# Shaping a nanobody against an archaeal peptidase S26 protein

The target is a peptidase S26 domain-containing protein from Archaea.

Target sequence: MEKLHVTIRGTSMLPSLKDGQDIICTVYCGQEISVGQVVIFTHPFDNNITAAKRVKIVNDDKLFVEGDNPDPLSSDDSHNFGYIEISSVIAVAD

Starting nanobody, numbered sequentially along the chain: QVQLVESGGGLVQAGGSLRLSCAASGSVSNISMMGWYRQAPGKQRELVAAITADDWLIYADSVKGRFTLSRDNAKNTVYLQMNSLKPEDTAVYYCNVKIGRDYWGQGTQVTVSS

Here is the predicted structure of the unmutated complex.
Amino acid sequence: MEKLHVTIRGTSMLPSLKDGQDIICTVYCGQEISVGQVVIFTHPFDNNITAAKRVKIVNDDKLFVEGDNPDPLSSDDSHNFGYIEISSVIAVAD
Amino acid sequence: QVQLVESGGGLVQAGGSLRLSCAASGSVSNISMMGWYRQAPGKQRELVAAITADDWLIYADSVKGRFTLSRDNAKNTVYLQMNSLKPEDTAVYYCNVKIGRDYWGQGTQVTVSS
């Protein structure tokens, strides 16, 4: 699988990942996704928003994801928009 | 309809530089991601660099530190500055624009001689 360098934007993954941080990812091309992994995906309701969140539940072709930031004003995740389609995943953080 | 105009390819010696340009026009509101892929003979097309509408930058590991992607939002144009070119960078480079689906340029040849 090809490795990618991704520059994170936003604060929803604080303290784990900070705005502007460069992380190593693997391009998503259908490999298995596990609970605890961080996925980079397109927001289900706004195709112009990119997000990184931690997988909390895997249910067939859908993922329940959460930001690591405990401040609820800093994280728009599955508590707000529900499960994401696994097909929306761009990359998985290493 | 989306039109992608690529330019900047060519032949260059190893260690040299090239700058690619891709201008998107037509029905180009809501571009979610722009960038380049490349395909060498006998290989699969691979992502080189991309930038999202909200400024996430993505680079393939093989080009990080050597290639720089930049964007002019007013012109819906992305630029790929390719420095320290190696023979293994030889490929057809394709502009990619994502607006719900992927749109592709015609491709521009980059050839790096040793």

Every structure and outcome here is a computed prediction, and none rests on a binding measurement.

## CDR2 against the target's strands

The binder's Ile58, in CDR2, rests against Leu4 and Val6 of the target. What happens when I58V trims it by one carbon? Predicted affinity falls, and isoleucine stays. Valine reaches the same target residues, so the likely cost is a looser fit against this nonpolar surface.

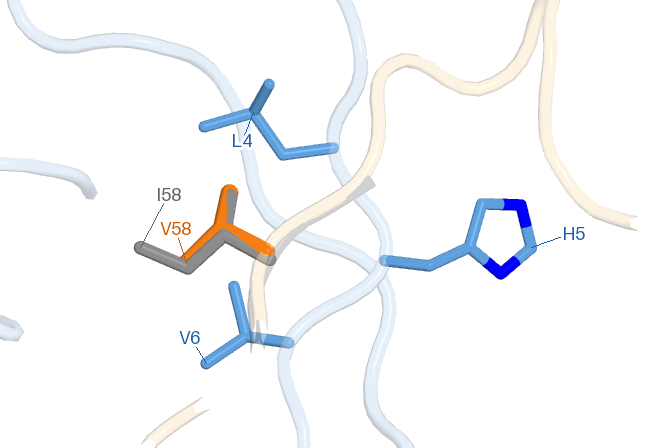
Mutation I58V beside target Leu4, His5 and Val6, with the old side chain in gray, the new one in orange and the target's residues in blue. The close-ups each come from a single predicted structure, whose polar contacts are dashed; some don't hold up in repeat predictions, and the text doesn't count them.

Nearby, the binder's Trp56 lies among target Val6, Ile8, Arg9, Ile40, Thr50, Ala51 and Ala52. Can another ring take its place through W56H? The variant ranks far lower and is dropped. It has no reliably predicted pose, but histidine may be too polar for a pocket lined largely with hydrocarbon.

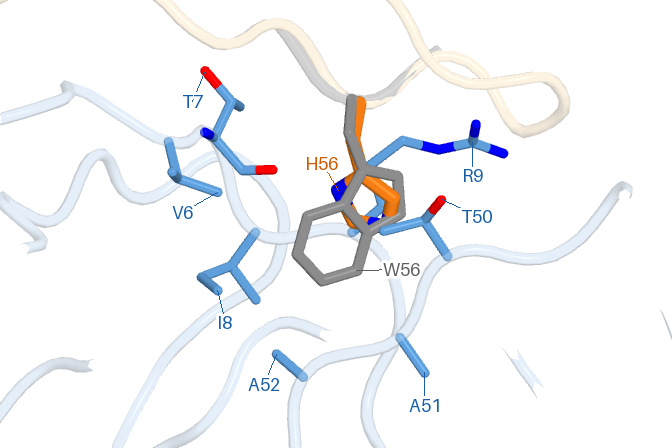
Mutation W56H among target residues Val6 to Arg9 and Thr50 to Ala52.

The binder's Thr52, also in CDR2, touches target Thr50. What does T52L do by putting a larger, nonpolar group there? It is expected to hurt, so threonine remains. Leucine still meets Thr50, and the binder's Ser32 gains a contact with target Asn48. These contacts do not explain the loss, though the space may suit a short side chain.

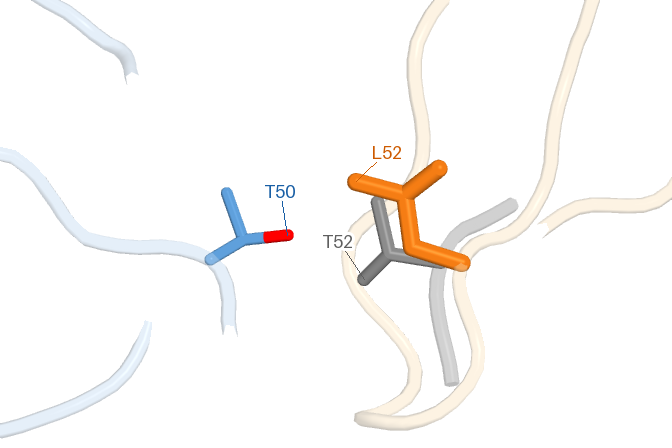
Mutation T52L next to target Thr50.

## The rim and the paired backbone

Over in CDR1, the binder's Ile31 only grazes target Asn48. Does a polar partner, supplied by I31N, make a difference? The ranking hardly moves, and the mutation is left behind. Asn31 sits more fully against Asn48, which shows that a closer contact with a target loop need not bring a predicted gain.

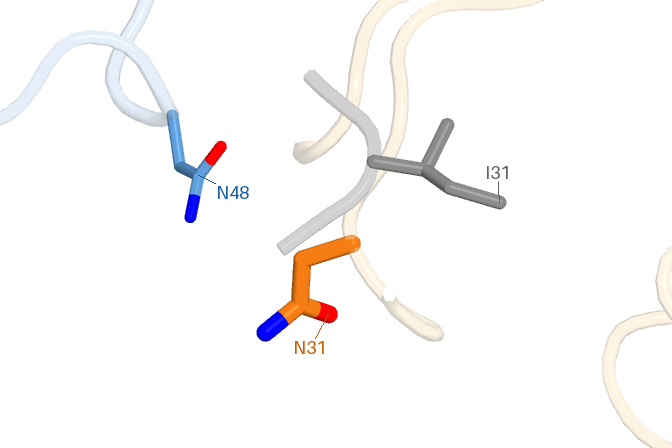
Mutation I31N next to target Asn48.

Back in CDR2, the binder's Asp55 just brushes target Arg9. How does the design respond when D55P removes the charge and stiffens the backbone? The predicted effect is negative, and aspartate is kept. Proline makes the same glancing contact. Its ring may strain the turn, or the acid may have offered some attraction to the arginine at a distance.

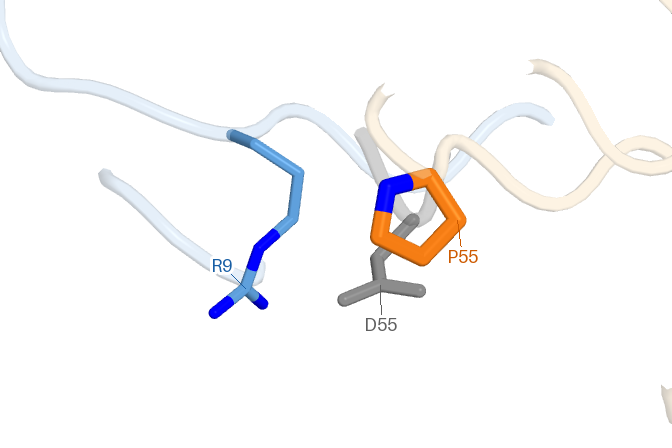
Mutation D55P near target Arg9.

The binder's Tyr59, in CDR2, forms a hydrogen bond with target His5, backbone to backbone. What if Y59G takes its side chain away? This step ranks lower, leaving the starting nanobody as the best design so far. The backbone bond survives, and the binder's Lys64 even adds a hydrogen bond to His5. Glycine is flexible and generally a poor strand former, so the paired segment probably becomes harder to hold in shape.

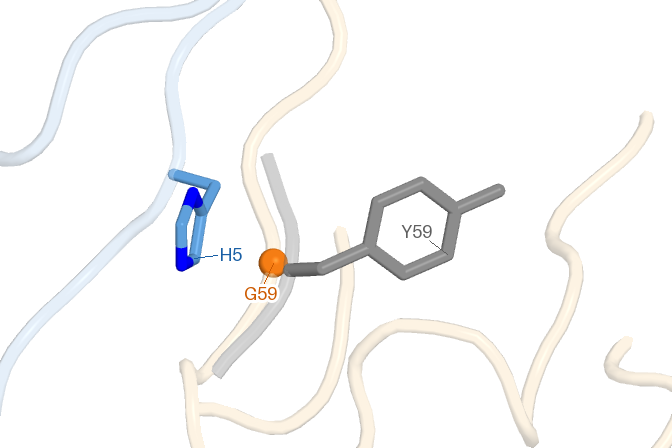
Mutation Y59G alongside target His5.

## The surface around target Val6

Consider again the binder's Ile58, lying on target Leu4 and Val6. What comes of giving it an aromatic ring with I58F? Predicted affinity rises, and this becomes the best design so far. Phe58 gives up Leu4, keeps Val6 and reaches target Ile40 and Ile90. The longer side chain appears to bridge nonpolar residues that isoleucine could not span.

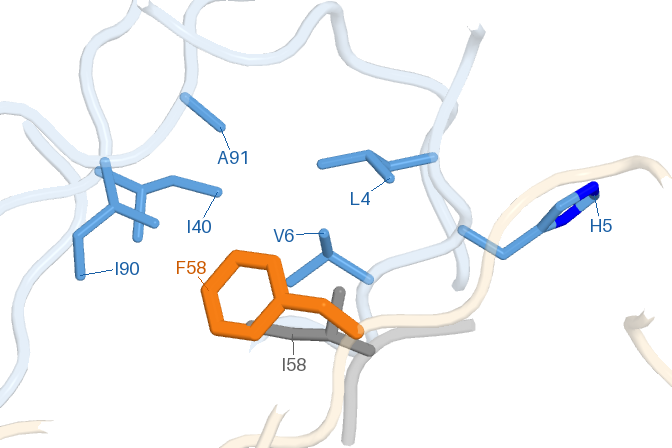
Mutation I58F with target Leu4, Val6, Ile40 and Ile90 around it.

The binder's Phe58 now lies against target Val6, Ile40 and Ile90. How much does one added hydroxyl, in F58Y, matter? The predicted effect is strongly negative, and phenylalanine stays. No dependable placement of the binder emerges. One plausible reading is that the hydroxyl would be buried in a tight, greasy spot without a hydrogen-bond partner.

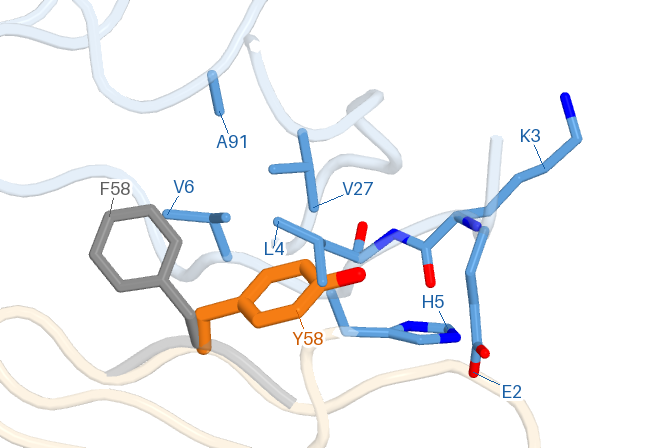
Mutation F58Y laid onto the earlier design's pose, with target Glu2 to Val6, Val27 and Ala91.

And what if F58W presents a double ring to the same target patch of Val6, Ile40 and Ile90? Predicted affinity falls steeply, so Phe58 is again retained. The complex cannot be modelled with confidence here either. Tryptophan is probably too bulky, which together with the tyrosine result suggests little spare room around the phenyl ring.

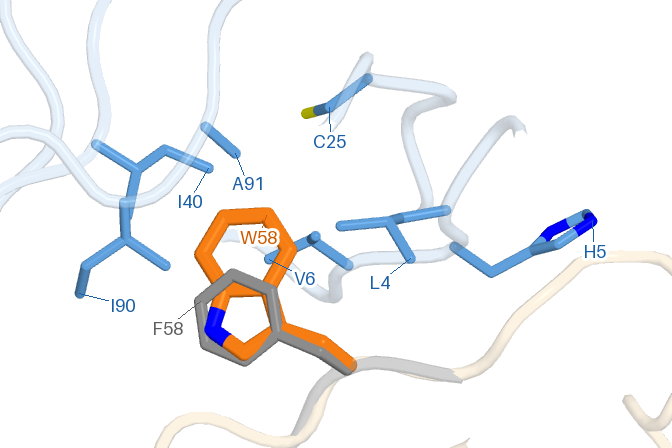
Mutation F58W laid onto the earlier design's pose, near target Leu4, Val6, Cys25, Ile40 and Ile90.

## The CDR2 turn beside target Thr50 and Arg9

The binder's Trp56 still spans the target pocket from Val6, Ile8 and Arg9 across to Ile40 and Thr50 through Ala52. What follows when W56T puts a small, branched residue there? The variant ranks lower and is set aside. Thr56 touches only Thr50. New hydrogen bonds involving backbone link binder Asp54 to target Arg9 and binder Ser62 to target Glu2, but they apparently cannot make up for a mostly empty pocket.

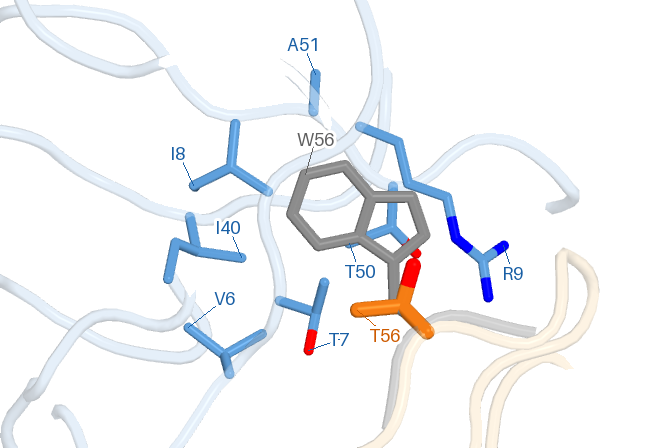
Mutation W56T among target Val6 to Arg9, Ile40, Thr50 and Ala51.

In the best design so far, the binder's Thr52 both touches target Thr50 and forms a hydrogen bond with it. Could a longer polar side chain, through T52Q, do that job? The mutation is expected to hurt badly and is not kept. The resulting pose is too uncertain to read contacts from. Since leucine also lost ground here, size seems a likelier problem than polarity.

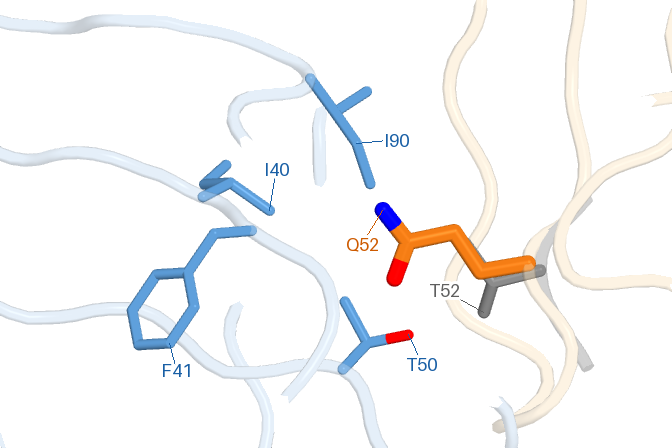
Mutation T52Q laid onto the earlier design's pose, with target Ile40, Phe41, Thr50 and Ile90.

The binder's Asp54 sits against target Ile49 and Thr50, with hydrogen bonds to both the backbone and the side chain of Thr50. What happens when D54N keeps the shape and removes the charge? The predicted effect is positive, and Asn54 joins Phe58 in the best design so far.

Asparagine preserves the packing and the bond to the target backbone. The bonds from binder positions 52 and 54 to the Thr50 side chain disappear, while binder Trp56 gains one to the Thr50 backbone. A neutral amide is generally easier to pull out of water than a charged carboxylate, which may account for the gain.

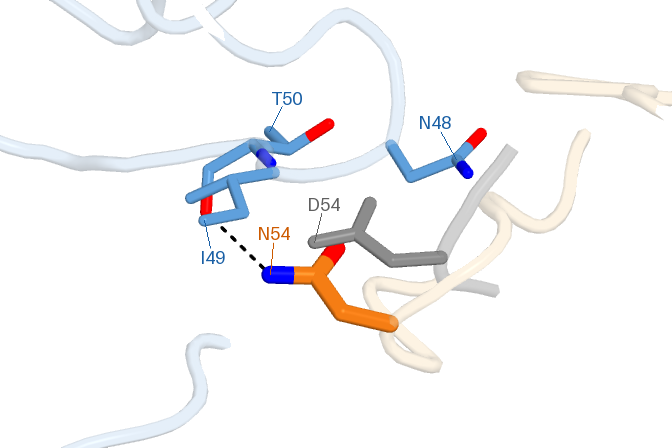
Mutation D54N beside target Asn48, Ile49 and Thr50.

Next door, the binder's Asp55 now has a backbone hydrogen bond with target Arg9. Does lengthening the acid with D55E change anything? Predicted affinity stays about level, and aspartate remains. Glutamate makes the same bond, as one might expect of an interaction that does not depend on the length of this side chain.

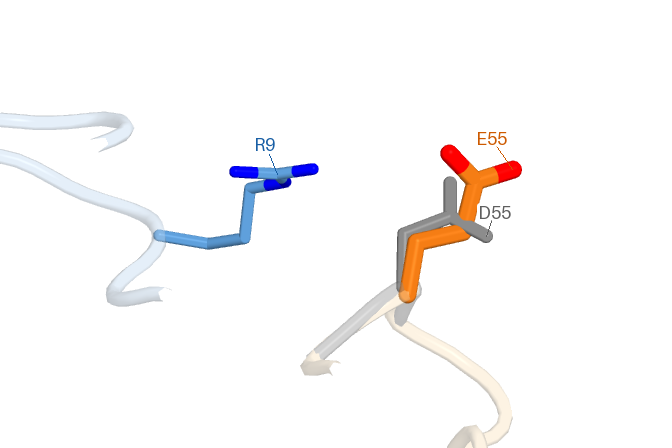
Mutation D55E near target Arg9.

## Side chains along the CDR2 strand and turn

Return to the binder's Phe58 and its target neighbors Val6, Ile40 and Ile90. Will a nonpolar residue without a ring serve, as in F58L? This step ranks lower, so phenylalanine holds its place. Leucine keeps only Val6, and the backbone bond from binder Asp55 to target Arg9 is lost as well. Reaching the two isoleucines looks like the source of phenylalanine's advantage.

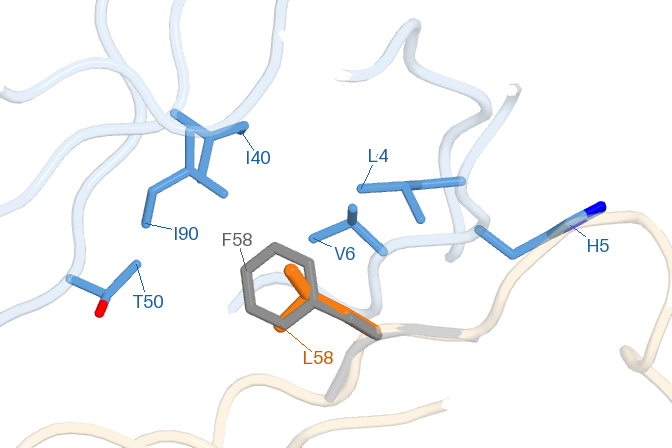
Mutation F58L with target Leu4, Val6, Ile40, Thr50 and Ile90.

The binder's Leu57 pairs its backbone with that of target Thr7. What does a much larger side chain bring in L57W? The predicted effect is neutral, and leucine is retained. Trp57 keeps the pairing and adds no new contact, probably because neighboring side chains in a strand point opposite ways and this one faces away from the pockets.

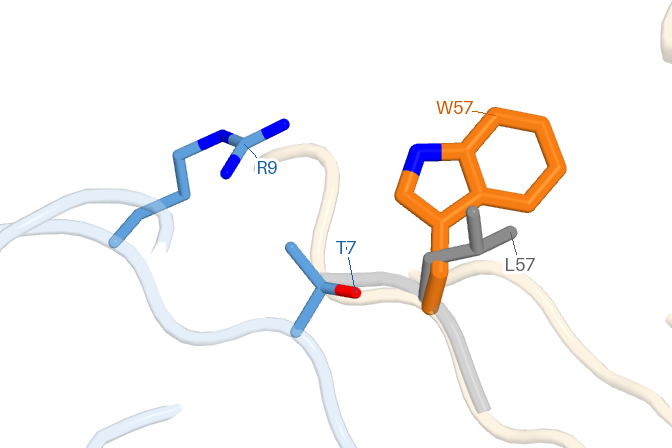
Mutation L57W alongside target Thr7 and Arg9.

The binder's Asn54 leans on target Ile49 and Thr50 while bonding to the Thr50 backbone. How does a shorter neutral residue fare in N54S? It is expected to hurt, and asparagine stays. Serine keeps the backbone bond, and binder Thr52 regains its bond to Thr50, but position 54 no longer presses against either target residue. That close fit seems to be worth more than the recovered hydrogen bond.

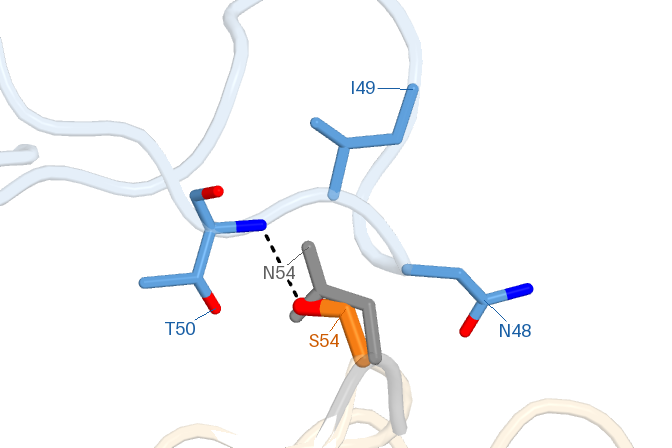
Mutation N54S beside target Asn48, Ile49 and Thr50.

The binder's Trp56 contacts target Val6, Ile8, Arg9, Ile40 and Thr50 through Ala52, and it also bonds to the Thr50 backbone. What happens when W56F substitutes a plain phenyl ring? Predicted affinity rises, and the mutation is carried forward.

Phe56 loses Val6 and the hydrogen bond but keeps the rest of the pocket, while binder Asp55 settles against target Arg9. The smaller ring may sit more comfortably while still supplying the nonpolar bulk that histidine and threonine lack.

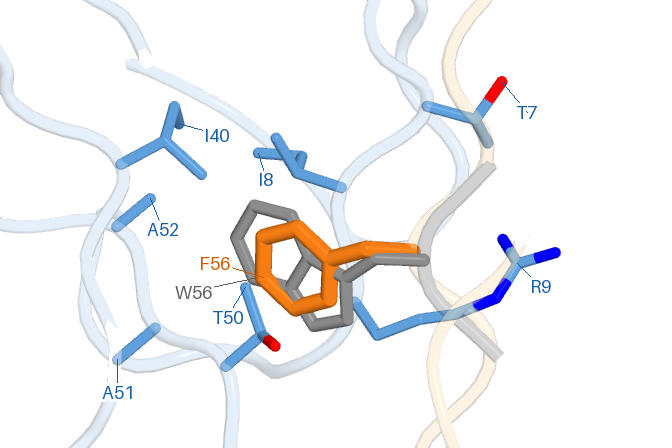
Mutation W56F among target Ile8, Arg9, Ile40 and Thr50 to Ala52.

## The interface as a whole

The best design overall carries D54N/W56F/I58F and ranks far higher than the starting nanobody.

Final sequence: QVQLVESGGGLVQAGGSLRLSCAASGSVSNISMMGWYRQAPGKQRELVAAITANDFLFYADSVKGRFTLSRDNAKNTVYLQMNSLKPEDTAVYYCNVKIGRDYWGQGTQVTVSS

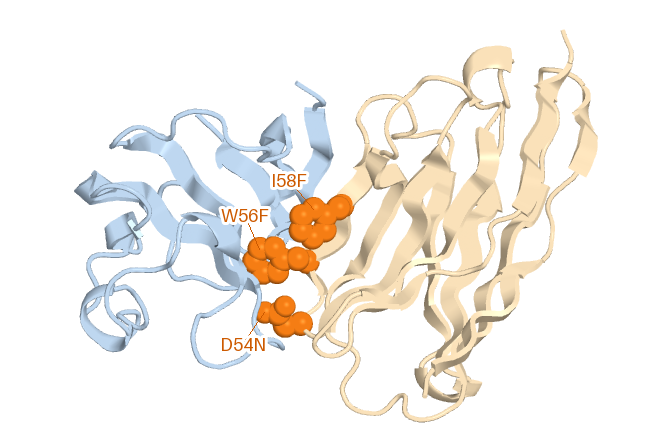
The whole final complex, with the target in pale blue, the binder in pale orange and the side chains that differ from the start as orange spheres.

So what does this target want from a binder? The predictions favor a segment that pairs with its strand, with the backbones of binder Leu57, Tyr59 and Asp61 bonded to target Thr7, His5 and Lys3. In the framework, binder Leu47 rests on target Leu4 and binder Lys64 forms a salt bridge with target Asp22, although no step tests either contact.

Among the side chains tried, the predictions favor phenylalanine at both binder positions 56 and 58. One ring fills the target pocket around Ile8, Ile40 and Ala52, and the other spans Val6, Ile40 and Ile90. At binder position 54 they favor a neutral amide that both fits against the target and bonds to its Thr50 backbone, and at position 52 the compact threonine. The swaps tried at binder positions 31 and 57, like a longer acid at 55, make little difference.

The predictions argue against small or polar residues at binder position 56, anything smaller or larger than phenylalanine at 58, longer side chains at 52, serine at 54, proline at 55 and glycine at 59. On this surface, well-fitted side chains are expected to matter more than extra hydrogen bonds.